User: The target is an HTH domain-containing protein from Sphingobacteriaceae.
Target: MRSKINLYESLDYLISSSSTGTRKELANKFGVSERTISRYLEMMNENGAAIRYNRLKRSFCYQKPGRFIVALEFRPSI
Starting VH and VL, each numbered sequentially: VH: QVQLQQSGAELVRPGASVTLSCKASGYDFTDYNIHWVKQTPVHGLEWIGTIFPFNDKAAYNQKFKGKAILTAGKSSSTAYMELRSLTSEDSAVYYCTGFIPSEAYWGQGTLVTVSA VL: DVVMTQTPLSLPVSLGDQASISCRSSQSLLFYNNNYFLHWYLQKPGQSPNLLIYKASNRASGVPDRFSGSGSGTDFTLKISRVEAEDLGVYFCSQLLQRPFTFGGGTKLEIK

Computed backbone of the complex, before any changes:
Amino acid sequence: MRSKINLYESLDYLISSSSTGTRKELANKFGVSERTISRYLEMMNENGAAIRYNRLKRSFCYQKPGRFIVALEFRPSI
Amino acid sequence: QVQLQQSGAELVRPGASVTLSCKASGYDFTDYNIHWVKQTPVHGLEWIGTIFPFNDKAAYNQKFKGKAILTAGKSSSTAYMELRSLTSEDSAVYYCTGFIPSEAYWGQGTLVTVSA
Amino acid sequence: DVVMTQTPLSLPVSLGDQASISCRSSQSLLFYNNNYFLHWYLQKPGQSPNLLIYKASNRASGVPDRFSGSGSGTDFTLKISRVEAEDLGVYFCSQLLQRPFTFGGGTKLEIK
């Protein structure tokens, strides 16, 4: 779980700053397969991130303003 | 092997509430979303909402806000959907489904019948 | 919202025929290069939907190679090269690229 959180947080930073590069470059950067990168991005889209690749920016980008957060949270009962 | 096992059929009166369950097995329940889908002959398949069990955050199709409430029990590996203020239009088969990790799995469905 | 439109609504066939089902989206489903977030499911009578094709063209585990998916942008096709009795049921397309997640209206494959 810890390493998955770190990968999601790193992807969010890179996506939000339009600095991911290609899927292959992300895979190399994180030492994982391209399939693994795709799986993480798919999970982010299931959670509403609406990520698409932008060829002009050479980056995966959120299609609407936002950040992806997979943090441990305290949730008050009210 | 991944399995999503849903609770049994419900026969309920208008105005009541019902809670449906979806028990997951064969994977780490907190790692993947559970989506809820309504099926009727008139409207086909409709996405109700999504729960992420890791952080208990739910998101809803605008059409179902106020109708459905999604929660998850981490210790029991079970997702729940409460349907409130039932009417005959809520009579449907309800599915839980998710991509785990890359292929979709579906529960067997729960029939809800709302009758006076 | 991304509207998913399937045609035909009903597709009568003889066993052994080729079948072709269309799904059109109101917006591009392009995710990355030639990767499209379009999925196909089969719901056999009395069963839940089962995944057939994910990301437009990838067969799910255990799906026979007589099923193939193709298409790009907003236009997608599911083909069955030789229909068998076990292929009968309702076919749905879906997108989970952006919320709200949406499904096609379904295509009933039935024996004429």
């Amino acid at each position: 779980m810890r390493s998955k959180i770190n990968l999601y947080e790193s992807l969010d930073y890179l996506i939000s700053s339009s600095s991911t590069g290609t899927r292959k470059e992300l895979a190399n950067k994180f030492g994982v397969s391209e399939r693994t990168i795709s799986r993480y991005l798919e999970m982010m889209n299931e959670n509403g991130a609406a990520i698409r690749y932008n060829r002009l920016k050479r980056s995966f980008c959120y299609q609407k303003p936002g950040r992806f957060i997979v943090a441990l949270e305290f949730r008050p009962s009210i | 092997q991944v399995q999503l096992q849903q609770s049994g059929a419900e026969l309920v009166r208008p105005g009541a509430s019902v809670t449906l369950s979806c028990k997951a097995s064969g994977y780490d329940f907190t790692d993947y979303n559970i989506h809820w889908v309504k099926q009727t002959p008139v409207h086909g398949l409709e996405w109700i909402g999504t729960i992420f069990p890791f952080n208990d955050k739910a998101a809803y199709n605008q059409k179902f806000k106020g109708k459905a409430i999604l929660t998850a029990g981490k210790s029991s590996s079970t997702a729940y959907m409460e349907l409130r203020s039932l009417t005959s239009e809520d009579s449907a088969v309800y599915y839980c489904t998710g991509f785990i990790p890359s292929e979709a799995y579906w529960g067997q469905g729960t029939l809800v019948t709302v009758s006076a | 919202d991304v509207v998913m439109t399937q045609t035909p609504l009903s597709l009568p066939v003889s066993l052994g025929d080729q079948a072709s089902i269309s799904c059109r989206s109101s917006q591009s489903l392009l995710f990355y290069n030639n990767n499209y977030f379009l999925h196909w499911y089969l719901q056999k009578p009395g069963q839940s939907p089962n995944l057939l094709i994910y990301k437009a063209s990838n067969r799910a585990s255990g799906v026979p190679d007589r099923f193939s998916g193709s298409g790009s942008g907003t236009d997608f096709t599911l083909k069955i090269s030789r229909v068998e009795a076990e292929d009968l049921g309702v076919y749905f397309c879906s997108q989970l690229l952006q919320r709200p997640f949406t499904f096609g209206g379904g295509t009933k494959l039935e024996i004429k």
The structures are computed, and every reported effect is read from a model's interface prediction, not from a measurement. Take VH p.Asp31Asn / VL p.Tyr32Arg, in CDR-H1 and CDR-L1. Will this double edit let the binder engage the target more strongly?

Model: No, far less strongly, by prediction. In the baseline, VH Asp31 forms a salt bridge with target Lys4, while VL Tyr32 packs on target Arg23, Tyr53 and Phe60 and hydrogen-bonds to the backbone of Arg23. The mutant isn't placed reliably, so its new contacts can't be read. A likely reason is charge: one edit removes a negative group facing a lysine, and the other puts a positive group beside an arginine. The baseline stays the starting design.

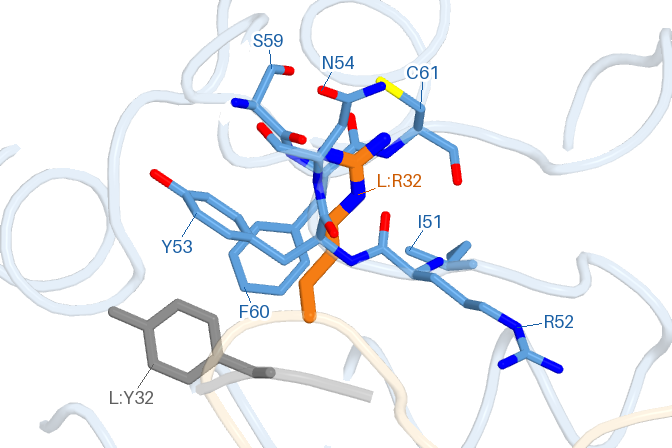
VL p.Tyr32Arg laid onto the earlier design's pose, with the old side chain gray, the new one orange, and target residues including Arg52, Tyr53 and Phe60 blue. The close-ups each come from a single predicted structure, whose polar contacts are dashed; the description keeps to bonds found in a majority of the models.

User: Now VH p.Phe99Gly / VL p.Gln27Arg / VL p.Tyr32Phe / VL p.Arg99Asp. How would this mutant's affinity compare with the baseline's?

Model: Much lower, the model predicts. VL Arg99, in CDR-L3, hydrogen-bonds to the backbone of target Glu46 and Asn47 and packs on Asn47 and Gly48. VL Tyr32 holds the Arg23 backbone through its hydroxyl, which phenylalanine lacks. VH Phe99 and VL Gln27 make only slight contact. Again the mutant has no dependable pose. Asp99 probably hurts by bringing negative charge near Glu46, but four edits arrived together and none can be singled out. The baseline is unchanged.

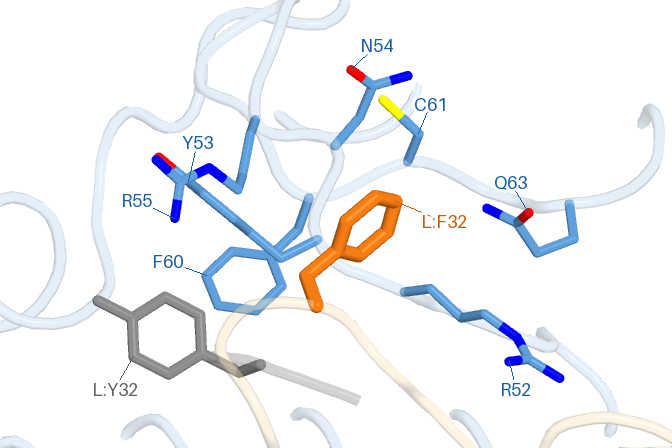
VL p.Tyr32Phe laid onto the earlier design's pose, near target Tyr53, Phe60 and Gln63.

User: Would VH p.Asn55Val / VH p.Phe99Tyr / VL p.Asn35Glu / VL p.Leu96Val outcompete the baseline for the target?

Model: Plausibly not; they look evenly matched in the prediction. VL Asn35, in CDR-L1, goes from a hydrogen bond with target Arg23 to a salt bridge as Glu35, a sensible pairing of opposite charges. VH Tyr99 gains a hydrogen bond from its own backbone to Arg39. VH position 55 and VL position 96 touch the target lightly before and after. The contacts don't show why these gains add nothing overall. None of the edits is carried forward.

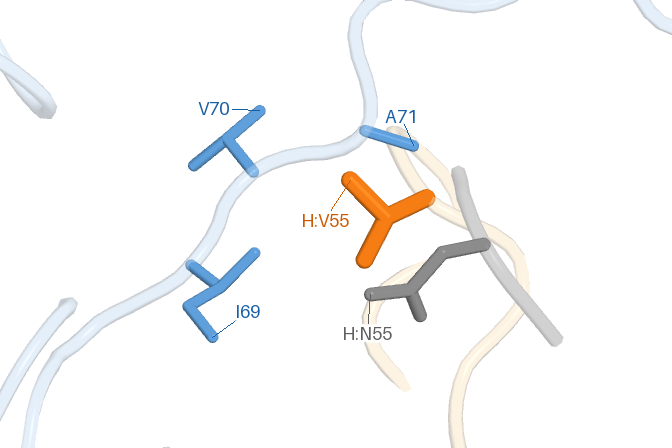
VH p.Asn55Val near target Ile69, Val70 and Ala71.

User: Is VL p.Phe31Tyr / VL p.Arg99Leu a gain or a loss for binding, in your view?

Model: Seemingly neither; the model calls it a wash. VL Phe31, in CDR-L1, packs on target Leu41, Ile51 and Phe60, and its backbone pairs with that of Tyr53. Tyr31 keeps the backbone pairing and most of the packing but leaves Leu41. Leu99 gives up Arg99's hydrogen bonds and packs only on Gly48. Tyrosine is still a large aromatic, which may be why position 31 tolerates it. The baseline stays put.

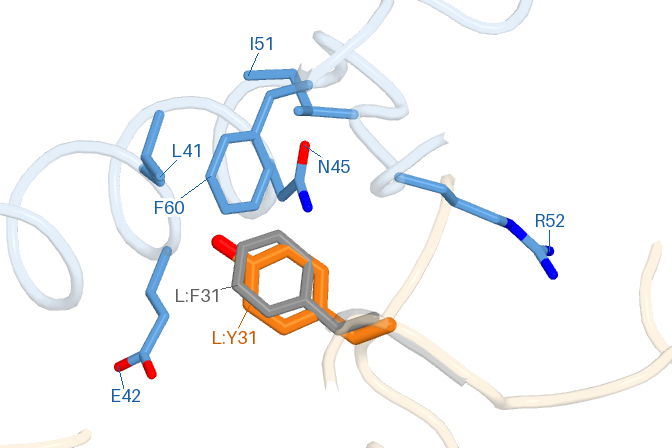
VL p.Phe31Tyr near target Leu41, Ile51 and Phe60.

User: Is the VH p.Phe52Trp mutant, a single edit in CDR-H2, predicted to be the better binder?

Model: Yes, predicted far better. Phe52 packs on target Met43 alone. Trp52 keeps Met43 and adds Tyr8, Phe68 and Val70, joining two helices to the loop beside them. The larger aromatic surface probably buries more of this greasy patch. Because nothing else changes, the gain belongs to this edit. Trp52 enters the baseline.

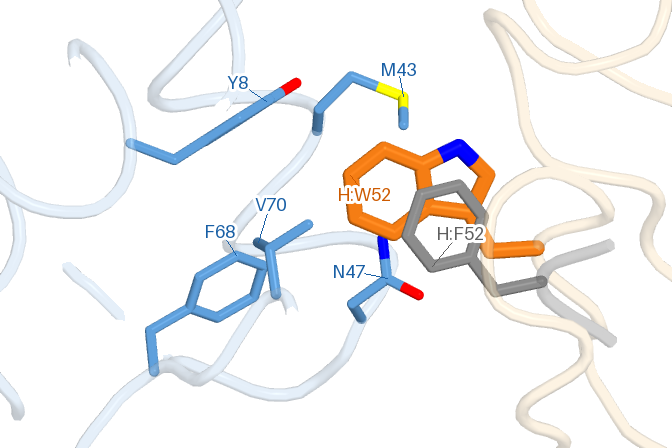
VH p.Phe52Trp among target Tyr8, Met43, Phe68 and Val70.

User: From that baseline, does VH p.Trp52Phe / VH p.Phe99Tyr / VL p.Phe31Tyr / VL p.Arg99Tyr disrupt the binder's association with the target?

Model: Yes, association is predicted to be weaker. Phe52 packs on target Met43 and Asn47 but loses Tyr8, Phe68 and Val70. VL Tyr99 packs on Glu46, Asn47 and Gly48 and bonds to their backbone, so it makes more contact than Arg99 did. VL Tyr31 and VH Tyr99 keep the contacts of the residues they replace. The smaller ring at VH 52 is the likeliest cause, given how the single edit fared, though this mutant doesn't isolate it. Trp52 stays.

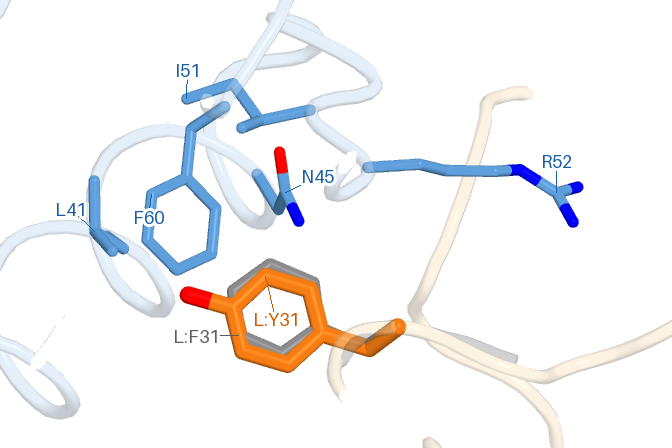
VL p.Phe31Tyr near target Leu41, Ile51 and Phe60.

User: Will VH p.Phe54Glu / VL p.Tyr32Trp let the binder engage the target more strongly?

Model: No, the prediction is far weaker engagement. VH Phe54, in CDR-H2, packs on target Ile5 and Val70; Glu54 leaves both and rests on Met1. VL Trp32 still packs on Arg23, Tyr53 and Phe60 but loses the hydrogen bond to the Arg23 backbone. A charged side chain probably suits the oily ground around Ile5 and Val70 poorly. How the blame divides between the two edits is unknown. The baseline holds.

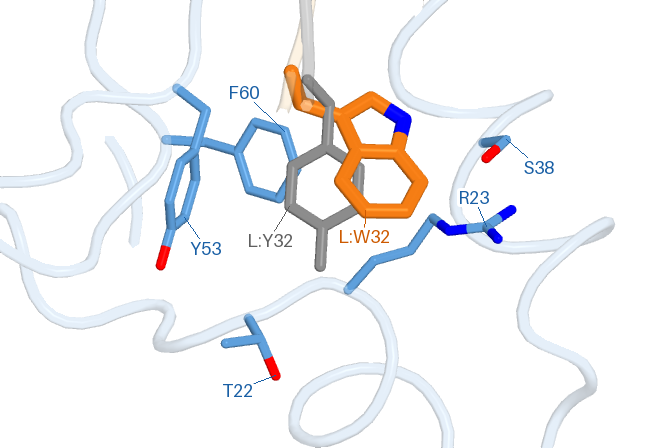
VL p.Tyr32Trp near target Arg23, Tyr53 and Phe60.

User: Imagine a mutant differing from the baseline only by VH p.Tyr32Asp / VH p.Asn33Glu / VH p.Phe99Trp / VL p.Leu29Phe. How would its affinity compare?

Model: Far lower, as modelled. In CDR-H1, Tyr32 packs on target Arg39, while Asn33 packs on Met43 and hydrogen-bonds to Glu46 and Asn47. VH Phe99 bonds to Arg39 through its backbone, and VL Leu29 only grazes Arg52. The mutant's pose is too uncertain to show what replaces these contacts. Glu33 would face Glu46, so like charges may repel, but the four edits can't be separated. The baseline remains.

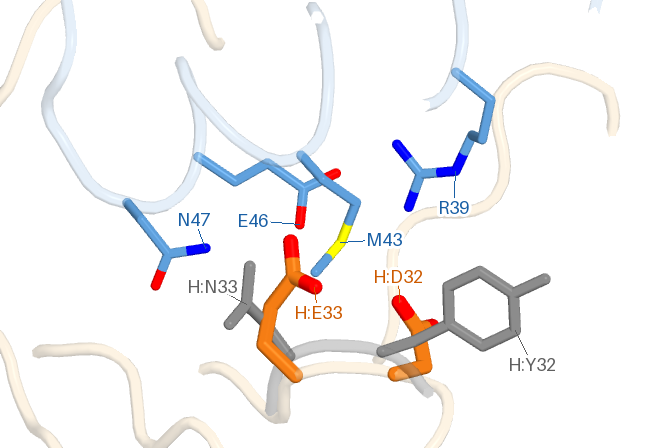
VH p.Tyr32Asp and VH p.Asn33Glu laid onto the earlier design's pose, near target Arg39, Met43, Glu46 and Asn47.

User: Would VH p.Lys57Arg / VL p.Leu96Phe outcompete the baseline?

Model: Yes, plausibly it would; the model ranks it better. VH Lys57, at the end of CDR-H2, only brushes target Ile69. Arg57 hydrogen-bonds to the Ile69 backbone, and arginine's broad polar head is well suited to that. VL Phe96 has no lasting contact with the target, so Arg57 is the more visible explanation, though the edits weren't tested apart. Both join the baseline.

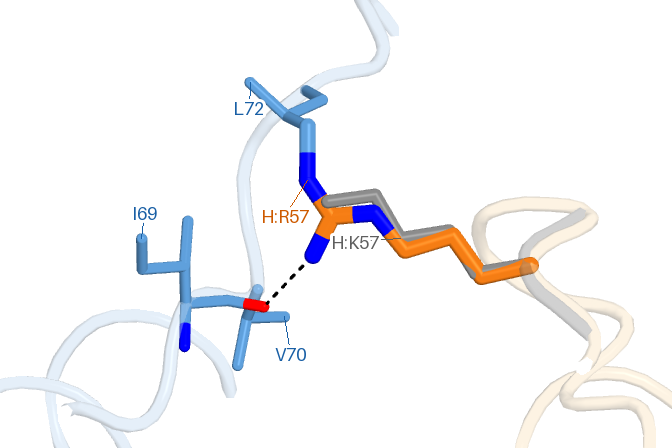
VH p.Lys57Arg near target Ile69, Val70 and Leu72.

User: Is VH p.Asp31Trp / VH p.Phe54Tyr a gain or a loss?

Model: Seemingly neither; predicted binding is roughly unchanged. Trp31 gives up Asp31's salt bridge with target Lys4 but packs on Met1, Lys4, Ile5 and Tyr8. Tyr54 keeps Ile5 and Val70 and drops Met1. Broad aromatic packing may make up for the lost charge pair. The baseline keeps Asp31 and Phe54.

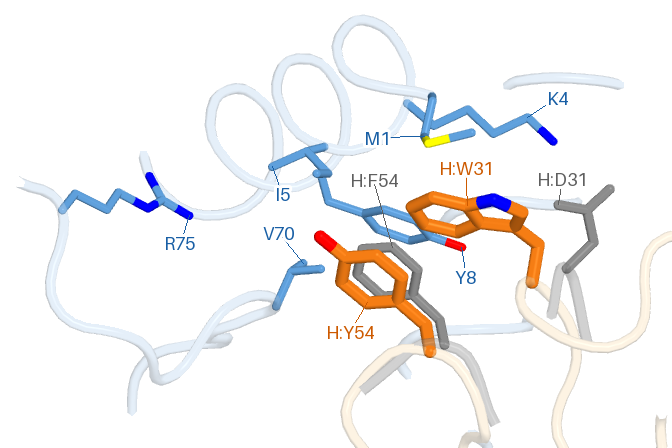
VH p.Asp31Trp and VH p.Phe54Tyr near target Met1, Lys4, Ile5, Tyr8 and Val70.

User: Is VH p.Asp56Glu / VH p.Ser102Phe / VL p.Leu30Tyr / VL p.Gln98Glu predicted to be the better binder?

Model: Yes, predicted better. VH Ser102, in CDR-H3, barely meets target Glu42; Phe102 packs on Arg35, Ser38, Arg39 and Glu42. VL Tyr30 packs on Tyr53 and Arg55, and its backbone bonds to Arg52. VL Glu98 turns a hydrogen bond with Arg52 into a salt bridge. VH position 56 has no steady contact either way, and VL Leu97 stops packing on Arg52. New aromatic surface and a matched charge probably help, but the credit is shared. All four edits enter the baseline.

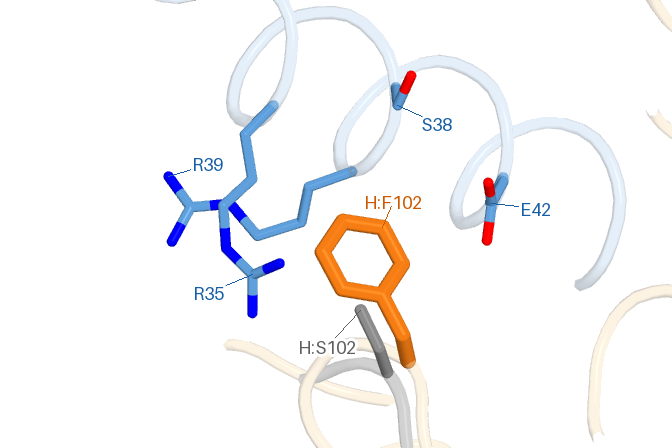
VH p.Ser102Phe near target Arg35, Ser38, Arg39 and Glu42.

User: Does VH p.Arg57Ser / VH p.Phe102Pro disrupt association with the target?

Model: Yes, the model expects weaker association. Ser57 loses the hydrogen bond to the backbone of target Ile69, and Pro102 loses all of Phe102's packing on Arg35, Ser38, Arg39 and Glu42. Both new side chains are probably too small to reach what the old ones held. The mutant can't say which loss costs more. The baseline is kept.

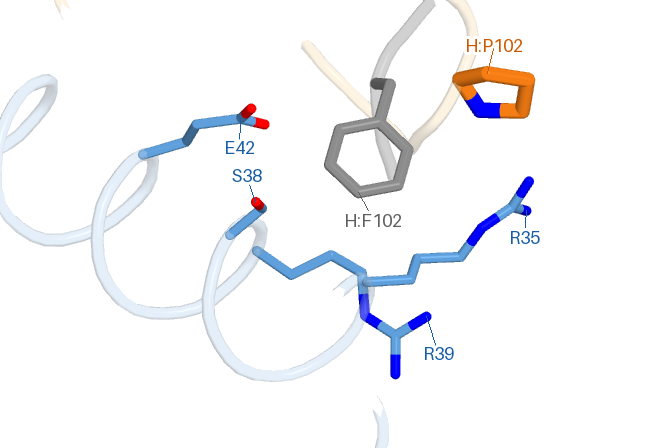
VH p.Phe102Pro near target Arg35, Ser38, Arg39 and Glu42.

User: Will VL p.Arg99Leu, now on its own, let the binder engage the target more strongly?

Model: No, about as strongly, the model predicts. Leu99 loses Arg99's hydrogen bond to the backbone of target Glu46 and its packing on Asn47, keeping only Gly48. Phe102 also leaves Ser38, while VH Phe99 and Pro101 each gain a backbone hydrogen bond to Arg39. Those gains may offset the losses. Since this is a single edit, it suggests that arginine isn't essential here. Arg99 stays in the baseline.

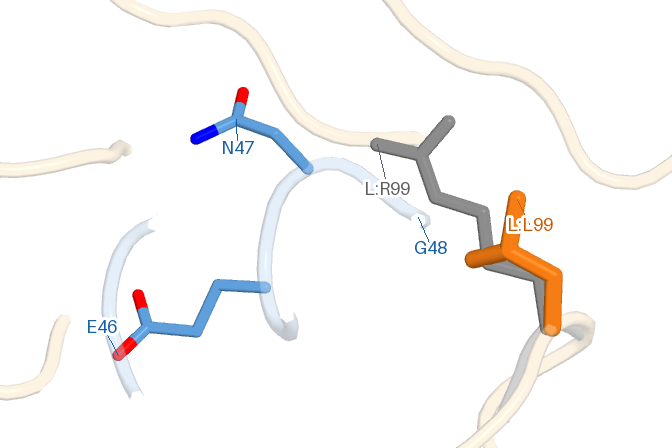
VL p.Arg99Leu near target Glu46, Asn47 and Gly48.

User: How would the affinity of VH p.Tyr32Leu / VL p.Phe101Arg compare with the baseline's?

Model: Far lower, by prediction. VH Leu32 gives up Tyr32's packing on target Arg39, and Phe102 also loses Arg39 and Ser38. Yet VL Arg101 still packs on Glu46 and adds hydrogen bonds to the backbone of Asn45 and Glu46. Losing aromatic contact around Arg39 may contribute, but the contacts don't fully explain so large a drop. The baseline stands.

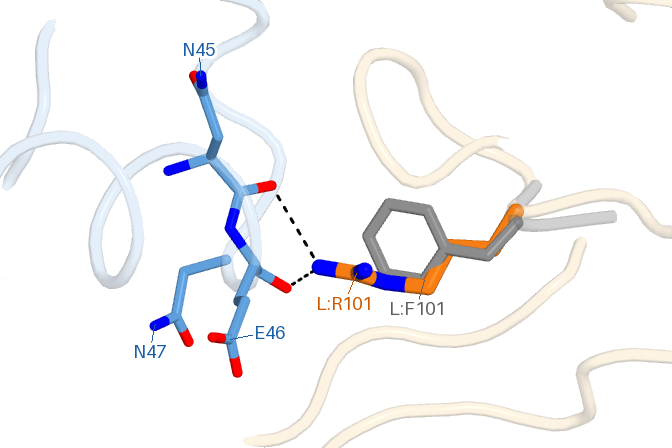
VL p.Phe101Arg near target Asn45, Glu46 and Asn47.

User: Would VH p.Phe54Met / VH p.Asn55Leu outcompete the baseline?

Model: Plausibly not; the two are predicted to be about even. Met54 keeps target Met1 but loses Ile5 and Val70. Leu55 picks up Val70, where Asn55 had no steady contact, and Trp52 adds Asn47. One greasy side chain probably covers for the other. Neither edit is adopted.

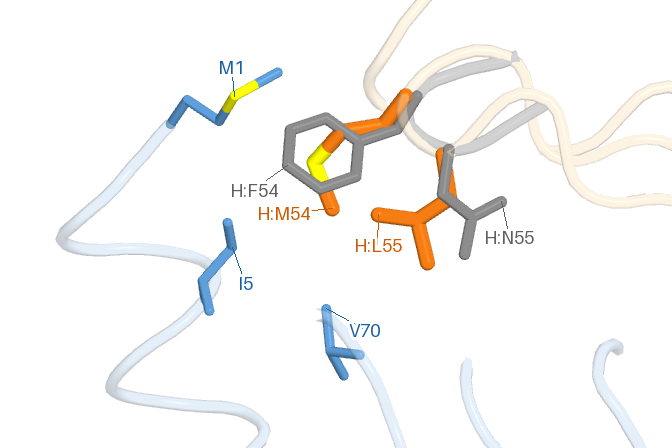
VH p.Phe54Met and VH p.Asn55Leu near target Met1, Ile5 and Val70.

User: Is VH p.Asn33Thr / VL p.Tyr32Ser a gain or a loss?

Model: Seemingly a loss, on the model's ranking. VH Thr33 still packs on target Met43 and bonds to Glu46 but drops Asn47. VL Ser32 keeps some packing on Tyr53 and Phe60 but loses Arg23 entirely. Serine is probably too small to fill tyrosine's place. New contacts elsewhere, including two backbone hydrogen bonds to Arg39, don't rescue the mutant. The baseline is unchanged.

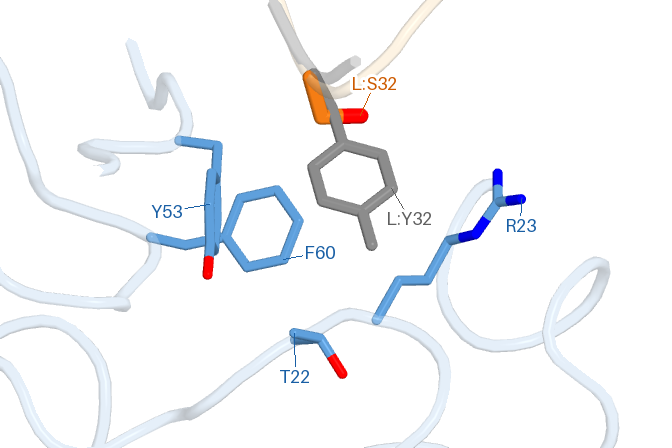
VL p.Tyr32Ser near target Thr22, Arg23, Tyr53 and Phe60.

User: Is VH p.Phe102Ser / VL p.Tyr32Ser predicted to be the better binder?

Model: No, predicted worse. VH Ser102 falls back to a faint touch on target Glu42, losing Arg35, Ser38 and Arg39. VL Ser32 again loses Arg23. Two aromatic side chains give way to small polar ones, which probably leaves both sites underfilled, though their shares can't be told apart. The baseline keeps both aromatics.

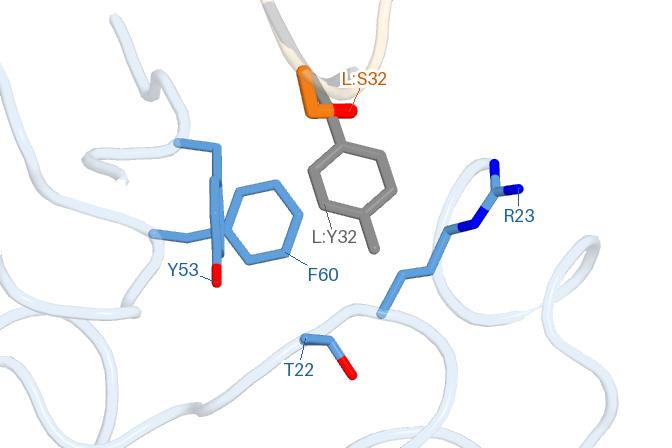
VL p.Tyr32Ser near target Thr22, Arg23, Tyr53 and Phe60.

User: Does VH p.Trp52Thr / VH p.Arg57Lys disrupt association?

Model: Yes, severely, according to the prediction. Thr52 makes a hydrogen bond to target Asn47 but abandons Tyr8, Met43, Phe68 and Val70. Lys57 loses the bond to the Ile69 backbone. One polar contact probably can't replace that much aromatic packing. New contacts from VH Pro101 and VL Phe37 don't make up the difference. The baseline is retained.

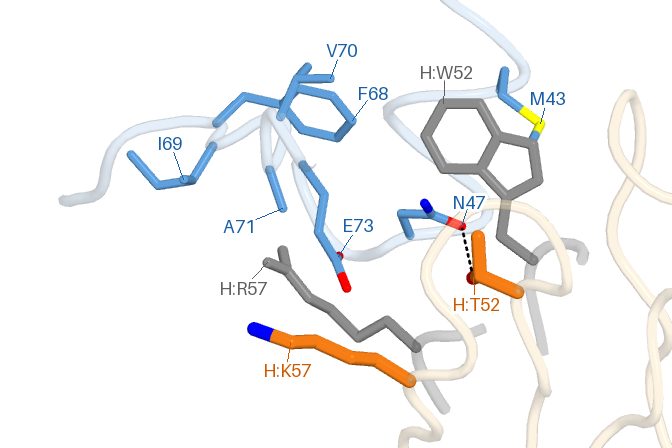
VH p.Trp52Thr and VH p.Arg57Lys near target Met43, Phe68, Ile69 and Val70.

User: Which design is the overall best, and what does this target want from a binder?

Model: The best is the current baseline, predicted far better than the start. It carries VH p.Phe52Trp / p.Asp56Glu / p.Lys57Arg / p.Ser102Phe and VL p.Leu30Tyr / p.Leu96Phe / p.Gln98Glu.
Final VH and VL: VH: QVQLQQSGAELVRPGASVTLSCKASGYDFTDYNIHWVKQTPVHGLEWIGTIWPFNERAAYNQKFKGKAILTAGKSSSTAYMELRSLTSEDSAVYYCTGFIPFEAYWGQGTLVTVSA VL: DVVMTQTPLSLPVSLGDQASISCRSSQSLYFYNNNYFLHWYLQKPGQSPNLLIYKASNRASGVPDRFSGSGSGTDFTLKISRVEAEDLGVYFCSQFLERPFTFGGGTKLEIK

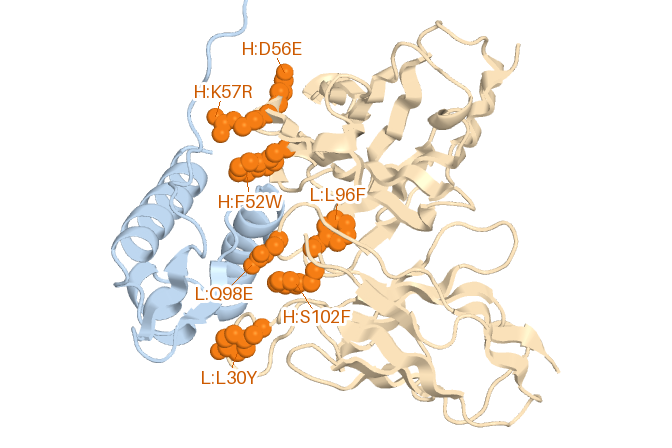
The whole final complex, with the target pale blue, the binder pale orange, and the side chains that differ from the start as orange spheres.

The clearest lesson is at VH 52. The predictions favor a large aromatic, tryptophan above phenylalanine, against target Tyr8, Met43, Phe68 and Val70. Next to it, VH 54 wants a greasy side chain facing Met1, Ile5 and Val70: tyrosine and methionine held level in pairs, while glutamate appeared in a heavy loss. At VH 57, arginine is favored for reaching the Ile69 backbone, though it was always tested with other edits.

Around target Arg39, the predictions favor aromatics at VH 32 and 102. VL 32 looks best as tyrosine, which combines packing with a hydrogen bond to the Arg23 backbone; every mutant that replaced it lost, but always alongside another edit. VL 31 accepts phenylalanine or tyrosine.

Charge should complement the target. An acid at VL 98 suits Arg52, and Asp31 in VH suits Lys4, though tryptophan there held level in a pair. Near Glu46, VH Asn33 is the safer choice, and acids at VH 33 or VL 99 are best avoided, since both appeared in heavy losses. VL 99 is otherwise forgiving, as leucine alone changed little.

So the predictions favor keeping the large aromatics, matching charges, and not trading broad packing for a single polar contact. Whether any of these designs truly binds remains unknown.